# Tuning a minibinder against the ribonuclease P protein component

The binder covers a patch of the ribonuclease P protein component from Eubacteriales where strands and helices meet. The strands offer nonpolar and aromatic side chains, while the nearby helices and loops are rich in lysine and arginine.

Target sequence: MDVYRIKKNAEFRAVYKRGKSFSNNLLVLYVYMNRKNVNRLGVSVSKKVGKSVVRNRIKRLIKESFRLNSDYMKVENGYDLVFIARKASNGKSYVEINNSVKNLIKKAGLYK

Starting minibinder, 92 residues: EELTEEEKREDEELFAIWDRNLAALKAEAERVVEKYAPELFSPENRARLAELEAEVERLRRSGESFLDVFEEYISAVVFLEQLMEAARRAAQ

Folding the sequences together gives this model.
């Protein structure tokens, strides 16, 4: 799956405004069908989750989990996907983050 | 980086959407809990919800961005969803 990374604040805000959210204890996922035939991934972690080293680790775990799952996801139409880490993500293992990511992809109906 | 005036206006629009969604969810939770398990609106649970709503409002008034207020908003949403789930389960 070809995945563009969302980096600009305006791109994140557009997804928050237009997308549907799905949540669990660790993460929230916003999903918006963009109809651009490209999937775009954004990852946000509030300063309230932890210090920068903690936030950067959480971002890496979410990005890696998504990358490994992306081959099993729908690609038609194209989706903007933004994961937002909740406070409970602090200190979680890759397995715990990956299970949370997979749960949200399933809730959103995005598996093939 | 500092929010632009356009970004501040966009944040205000997002907060308005969240306010409407939270109000609707709270009204739904009131109906579900009253119907199935009114004891779940204990003083402790009412105080917790009020605390979550007050923190969202405090952060919005401080001029913080959407993302910085987000955790408090989601905490209120999840709390209300959990109350409704517990109420429905109690009715089984």
């Amino acid at each position: 799956m070809d995945v563009y990374r969302i980096k600009k604040n305006a791109e994140f805000r557009a997804v928050y405004k237009r997308g549907k959210s799905f949540s669990n204890n660790l993460l929230v996922l916003y999903v918006y069908m963009n109809r651009k035939n490209v999937n775009r991934l954004g990852v946000s972690v509030s300063k309230k989750v932890g210090k920068s080293v903690v936030r950067n680790r959480i971002k890496r775990l979410i990005k890696e989990s998504f990358r490994l799952n992306s081959d099993y996801m729908k690609v038609e139409n194209g989706y903007d996907l933004v994961f937002i880490a909740r406070k409970a993500s602090n200190g979680k293992s890759y397995v715990e983050i990956n299970n949370s990511v997979k749960n949200l992809i399933k809730k959103a109906g995005l598996y093939k | 980086e500092e929010l632009t005036e356009e970004e501040k206006r966009e944040d205000e629009e997002l907060f308005a959407i969240w306010d409407r969604n939270l109000a609707a969810l709270k009204a739904e939770a009131e109906r579900v809990v009253e119907k199935y398990a009114p004891e779940l609106f204990s003083p402790e649970n009412r105080a917790r919800l009020a605390e979550l709503e007050a923190e969202v409002e405090r952060l919005r008034r401080s001029g913080e961005s959407f993302l910085d207020v987000f955790e408090e908003y989601i905490s209120a949403v999840v709390f209300l969803e959990q109350l409704m789930e517990a109420a429905r389960r109690a009715a089984q």

Binder helix 1 lies against target R13, Y16 and K17, and helix 3 crosses target V28, Y30 and I84 and reaches R86. All structures and binding outcomes here are a model's in silico predictions, not measurements. Each candidate is built on and compared with the baseline, the best design so far, and its replacements are kept only if it becomes the new baseline.

## 1. I74L

I74, in binder helix 3, rests against target V28 and R86. With leucine there, predicted affinity is lower. The candidate has no reliable pose, but since the two residues are isomers, side-chain shape probably matters here.

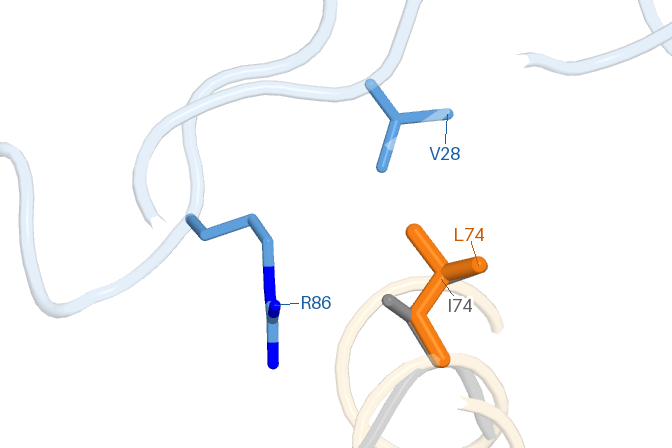
I74L laid onto the earlier pose, with the old side chain in gray, the new one in orange and target V28 and R86 in blue. These views use one predicted model apiece and draw its polar contacts as dashes; the description keeps to bonds found in a majority of the models.

## 2. D11L

D11, in binder helix 1, forms a salt bridge with target R13. The leucine replacement is expected to reduce affinity. The binder's placement becomes uncertain, plausibly because a nonpolar side chain cannot pair with arginine's charge.

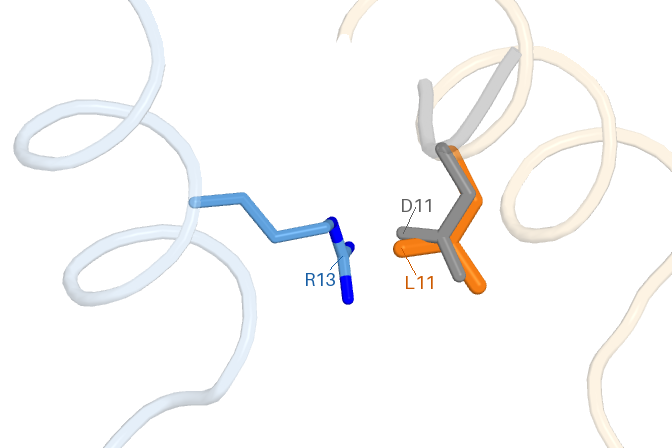
D11L beside target R13.

## 3. E7D and D68L

In helix 1, binder E7 lies against target R13 and pairs with its charge, while binder D68 in helix 3 makes a backbone hydrogen bond to target K48. Predicted affinity is essentially unchanged, so neither replacement is kept.

D7 preserves both interactions, and L68 finds no lasting partner. The pose shifts: binder L67 gains target F12, for example, while binder E64 loses its salt bridge to target K48. Such gains and losses may cancel.

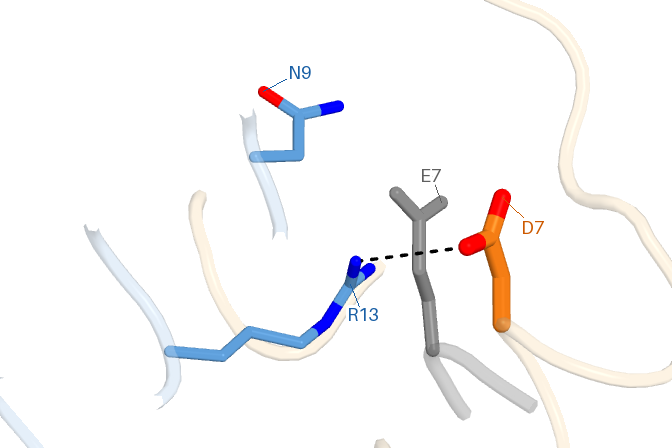
E7D with target N9 and R13.

## 4. L67S

Binder L67, in helix 3, touches target S46. With serine, the candidate is predicted to bind far more weakly. No dependable pose emerges; a small polar group probably leaves empty the space that leucine fills.

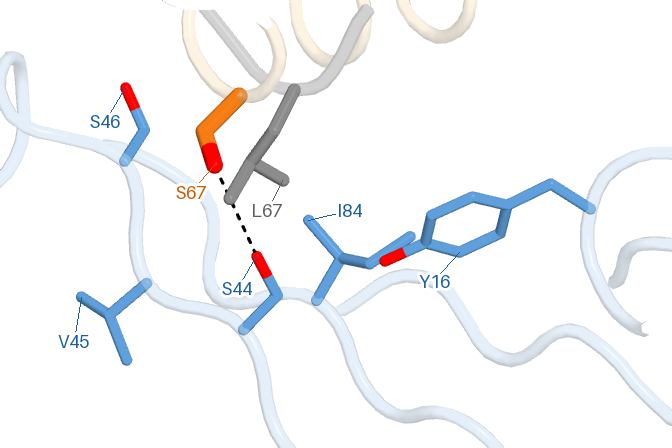
L67S near target Y16, S46 and I84.

## 5. L67F

The same leucine, next to target S46, now becomes phenylalanine. This candidate underperforms in silico and cannot be placed with confidence. Together with the serine result, this suggests that the site prefers a nonpolar side chain of moderate size.

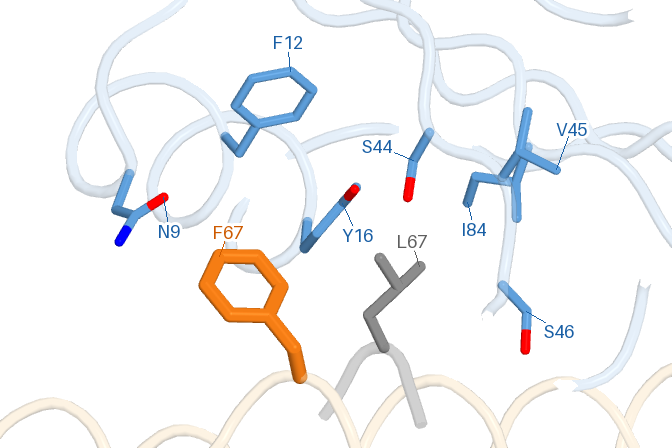
L67F among target F12, Y16, S46 and I84.

## 6. I74E

Glutamate replaces the binder isoleucine that contacts target V28 and R86. Predicted affinity is much lower, and the pose is unresolved. Although an arginine is nearby, the cost of taking a carboxylate out of water beside valine may outweigh any attraction.

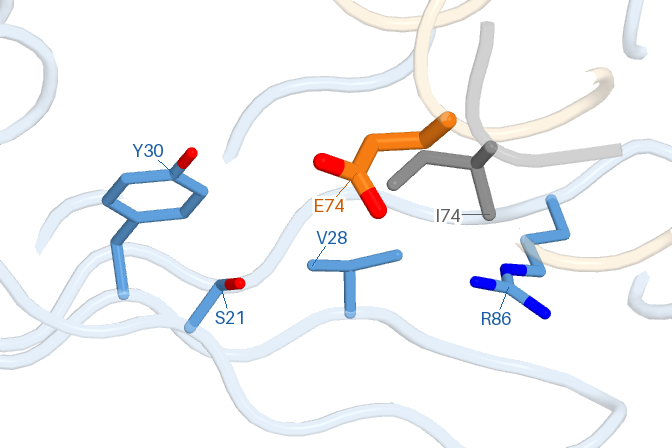
I74E with target S21, V28, Y30 and R86.

## 7. F70M

Binder F70, in helix 3, sits against target V28, Y30 and I84. Methionine is expected to enhance affinity greatly, and F70M enters the baseline.

M70 keeps only target I84, but contacts appear further along the helix. Binder I74 meets target S23, binder V78 meets target N24, and binder E81 forms a salt bridge with target K107, although the backbone hydrogen bond to target K48 is lost. A flexible side chain may let the helix settle better than a rigid ring does.

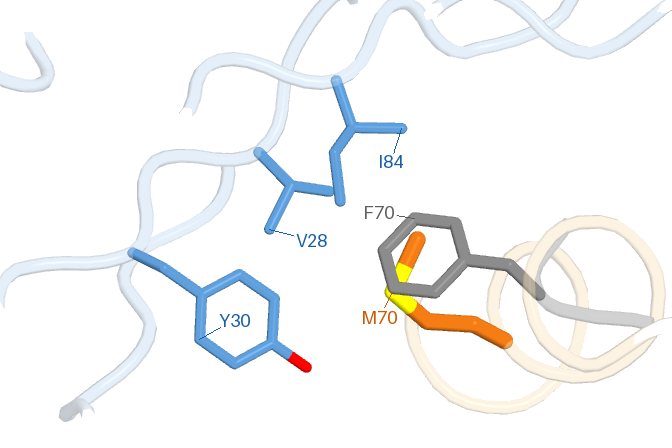
F70M with target V28, Y30 and I84.

## 8. I17K and W18R

In helix 1, binder I17 grazes target K17, while binder W18 leans on target S21 and hydrogen-bonds to target Y30. The pair of replacements is predicted to impair binding severely. There is no trustworthy pose to inspect, but added positive charge probably suits this basic surface poorly, and losing the aromatic ring may also count.

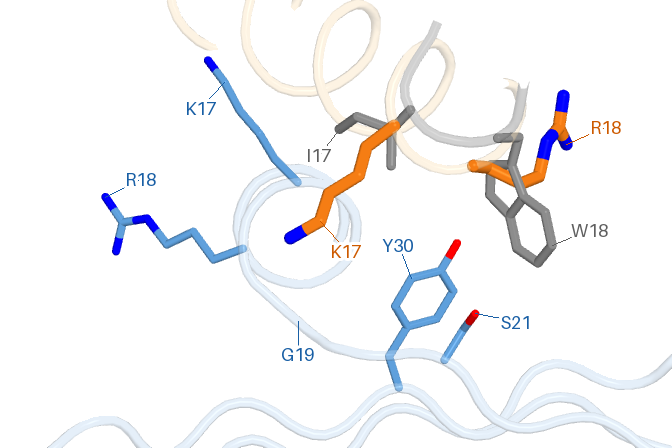
W18R and I17K laid onto the earlier pose, near target K17, R18, S21 and Y30.

## 9. I74Q and S75Q

Binder I74 now contacts target S23, V28 and R86, and its neighbour S75 hydrogen-bonds to that arginine. The double glutamine candidate underperforms badly in silico, with no settled pose. Lost nonpolar packing at position 74 would fit the earlier results, though S75Q may contribute.

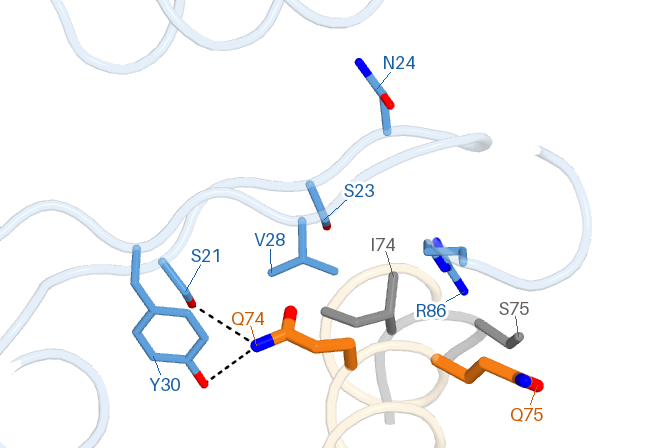
I74Q and S75Q with target S23, V28 and R86.

## 10. W18I and L67S

Binder W18 engages target S21 and Y30, and in this baseline binder L67 nestles among target Y16, S46 and I84. Much weaker binding is predicted when both are replaced. The pose is uncertain, perhaps because the two helices lose support together: isoleucine cannot make tryptophan's hydrogen bond, and serine lacks leucine's bulk.

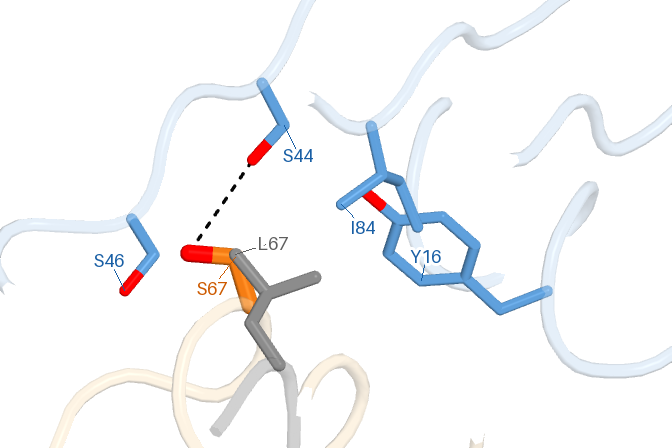
L67S with target Y16, S44, S46 and I84.

## 11. E64Q and I74D

E64, in a binder loop, forms a salt bridge with target K48, while binder I74 covers target S23, V28 and R86. These replacements are expected to reduce affinity sharply. No reliable pose results. Aspartate probably shares glutamate's difficulty at position 74, but its effect cannot be separated from neutralizing position 64.

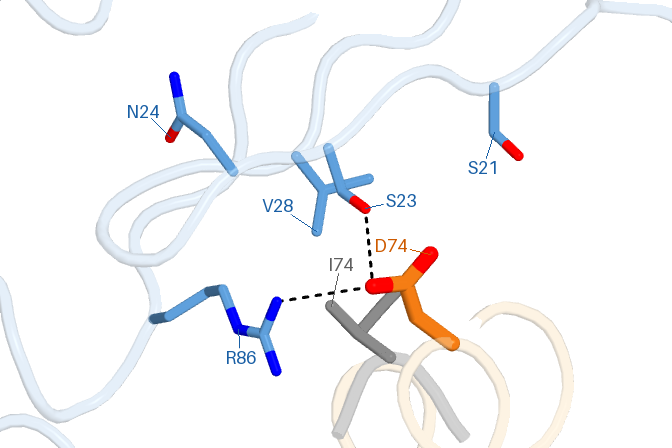
I74D near target S23, V28 and R86.

## 12. E64I and F66V

Binder E64 pairs with target K48, and binder F66, in helix 3, rests on target Y16. With isoleucine and valine in their places, predicted affinity is lower.

I64 has no persistent contact, and V66 only brushes target R13. Helix 1 gains contacts with that arginine, but binder W18 loses its hydrogen bond to target Y30 and binder L67 leaves target I84. The losses appear to outweigh the gains.

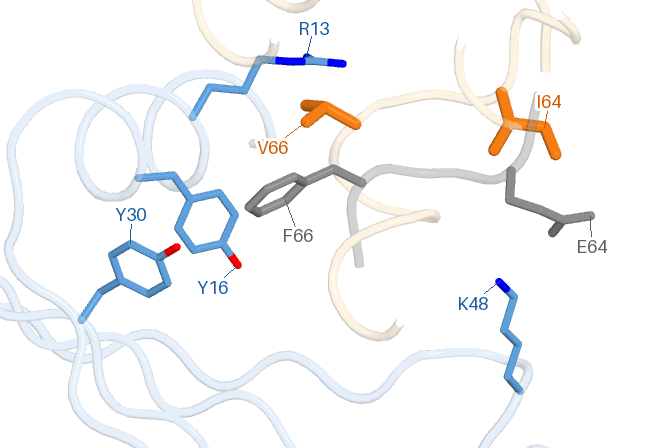
F66V and E64I with target R13, Y16, Y30 and K48.

## 13. I74E and Q82M

Binder I74 lies against target S23, V28 and R86, whereas Q82, further along helix 3, just reaches target N25. The candidate is predicted to bind far more weakly.

E74 hydrogen-bonds to target S23 and still touches V28, but forms no salt bridge with R86. M82 has no stable partner, and binder E7 loses target N9 and R13. Given its earlier result alone, I74E is the likelier cause.

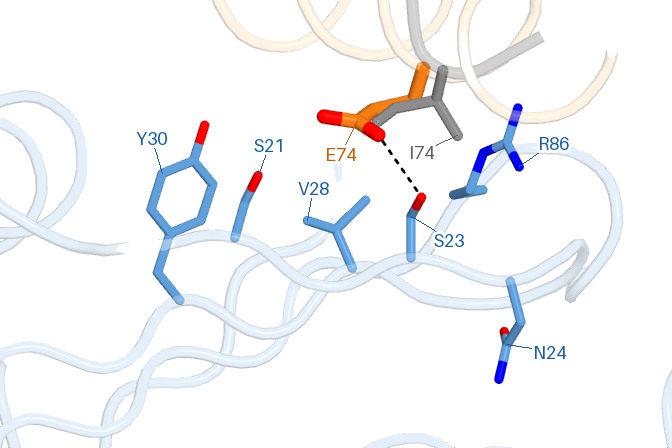
I74E among target S23, V28, Y30 and R86.

## 14. I17E

Binder I17 makes only glancing contact with target K17. Glutamate here is predicted to impair binding greatly.

E17 does not pair with the lysine. Binder E13 also loses its salt bridge to target K17, and binder E7 loses target N9 and R13. Another carboxylate on this already acidic helix may disturb its alignment with the target.

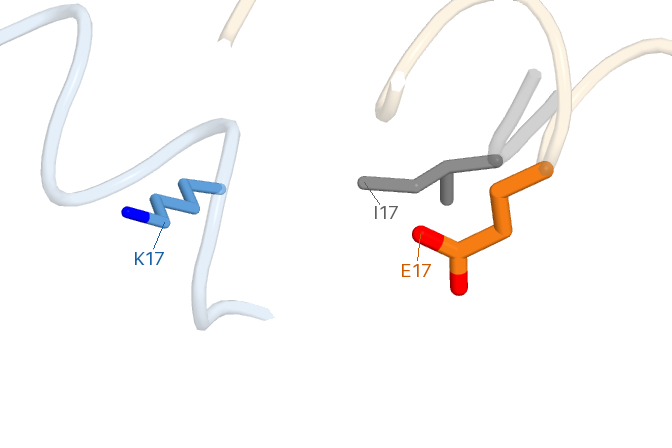
Binder I17E beside target K17.

## 15. W18Y and E71P

Binder W18 touches target S21 and hydrogen-bonds to target Y30. Binder E71, in helix 3, lies along target R86 and K87, forming a salt bridge with the arginine. The candidate outperforms in silico, and both replacements join the baseline.

In a shifted pose, Y18 retains the bond to target Y30, presses against target Y16 and hydrogen-bonds to its backbone. P71 meets target S46. Binder E7 gains a salt bridge to target R13, while binder L67 loses target I84. Tyrosine's hydroxyl, which can both donate and accept hydrogen bonds, may help, and proline may reshape helix 3, but neither replacement can be credited alone.

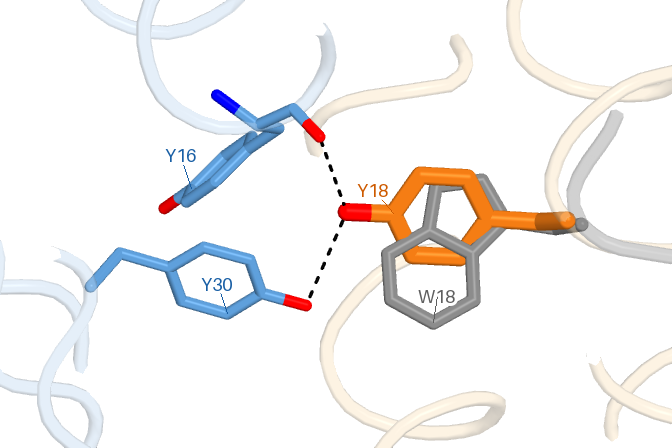
W18Y with target Y16 and Y30, the old binder laid onto the new pose.

## 16. Y18W and V78E

Binder Y18 bonds to target Y16 and Y30, and binder V78, in helix 3, rests on target R86. Restoring tryptophan while adding glutamate gives much lower predicted affinity. The pose is unresolved, and losing either the tyrosine hydroxyl or the valine packing could be responsible.

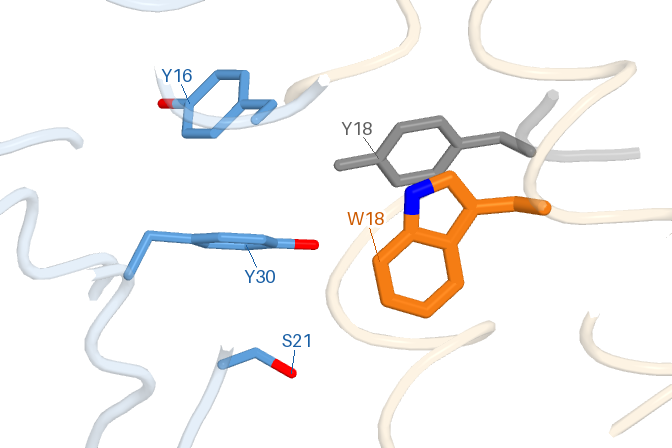
Y18W near target Y16, S21 and Y30.

## 17. E64D

In the current baseline, binder loop residue E64 has no lasting target contact. Shortening it to aspartate is expected to reduce affinity.

D64 is likewise unengaged, while packing is lost between binder E13 and target K17 and between binder E72 and target K48. Contacts at position 64 itself do not explain the result.

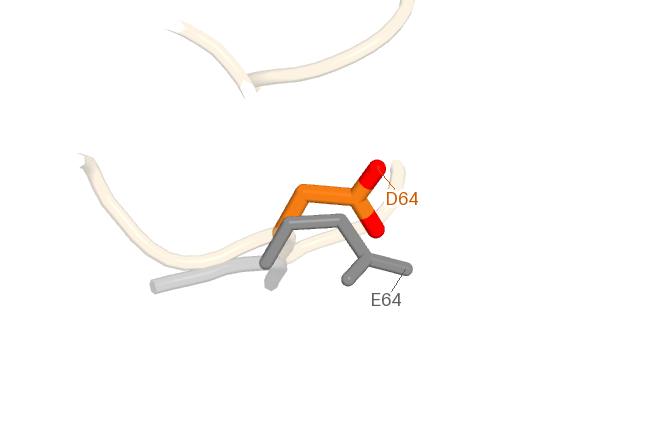
E64D, with no target residue close enough to draw.

## 18. S75E

Binder S75, in helix 3, has no steady partner in this baseline. With glutamate, the candidate is predicted to bind more tightly, and S75E is carried forward.

E75 forms a salt bridge with target R86. The longer, charged side chain plausibly restores the pairing that binder E71 once supplied.

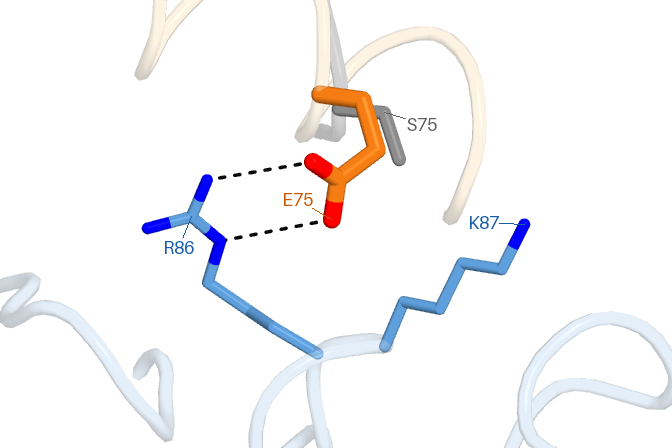
S75E with target R86 and K87.

## 19. E7G and L14F

In helix 1, binder E7 contacts target R13 and pairs with its charge, while binder L14 lies against target R13 and K17. Predicted affinity is far lower after these replacements.

G7 hardly reaches the arginine, whereas F14 keeps both partners. Binder E10 gains a salt bridge to target R13, but binder I17 loses target K17 and binder M70 loses target I84. Glycine may loosen the helix as well as removing a charge, and the larger ring may displace its neighbours.

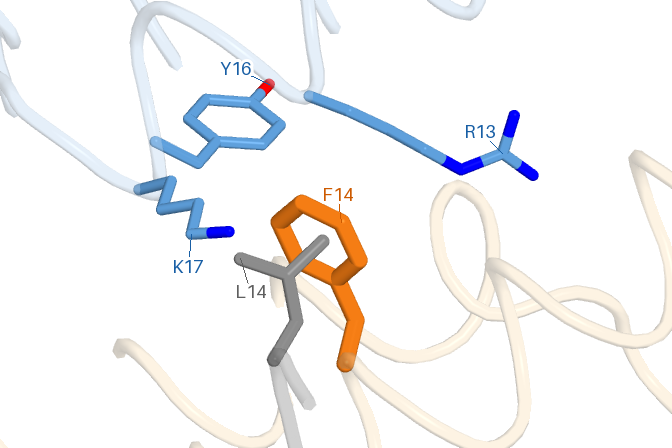
L14F with target R13, Y16 and K17.

## The best design and what the target favors

Candidate 18 is the best overall. It carries W18Y, F70M, E71P and S75E, has a confidently modelled interface, and is predicted to bind far more tightly than the start.

Final sequence: EELTEEEKREDEELFAIYDRNLAALKAEAERVVEKYAPELFSPENRARLAELEAEVERLRRSGESFLDVMPEYIEAVVFLEQLMEAARRAAQ

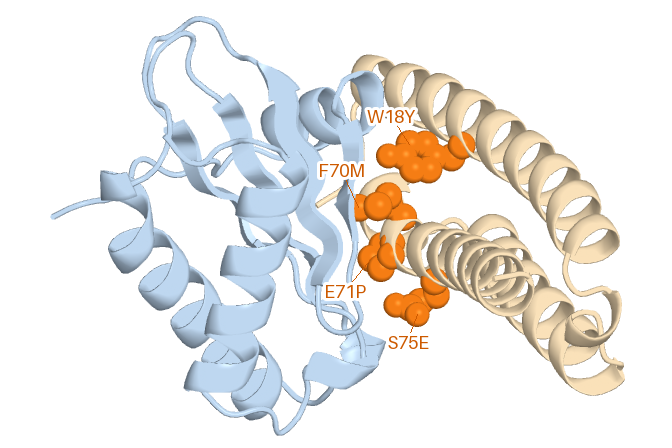
The final complex, with the target in pale blue, the binder in pale orange and side chains that differ from the start as orange spheres.

The predictions favor a nonpolar centre on binder helix 3. F66, L67 and M70 gather around target Y16, while binder M70 and I74 cover target I84, and I74 also meets target V28. Shape appears to matter: leucine is preferred to serine or phenylalanine at 67, methionine to phenylalanine at 70, and isoleucine even to leucine at 74. Tyrosine at binder position 18, bonding to target Y16 and Y30, is favored in combination with proline at 71.

Around this centre, the predictions favor acidic side chains that can reach a basic partner: binder E7 and D11 for target R13, binder E13 for target K17, binder E55 for target K48, and binder E75 for target R86. The binder's nonpolar L14, I17 and V78 add packing against the target's long basic side chains.

The predictions argue against polar or charged residues at binder position 74, charge at 17, removal of the acid at 11 and shortening of the one at 64. Added positive charge on helix 1 also looks unfavorable, though it appears only as a paired change. Even on this basic surface, a new acid seems to help only where it finds a partner without displacing a nonpolar contact.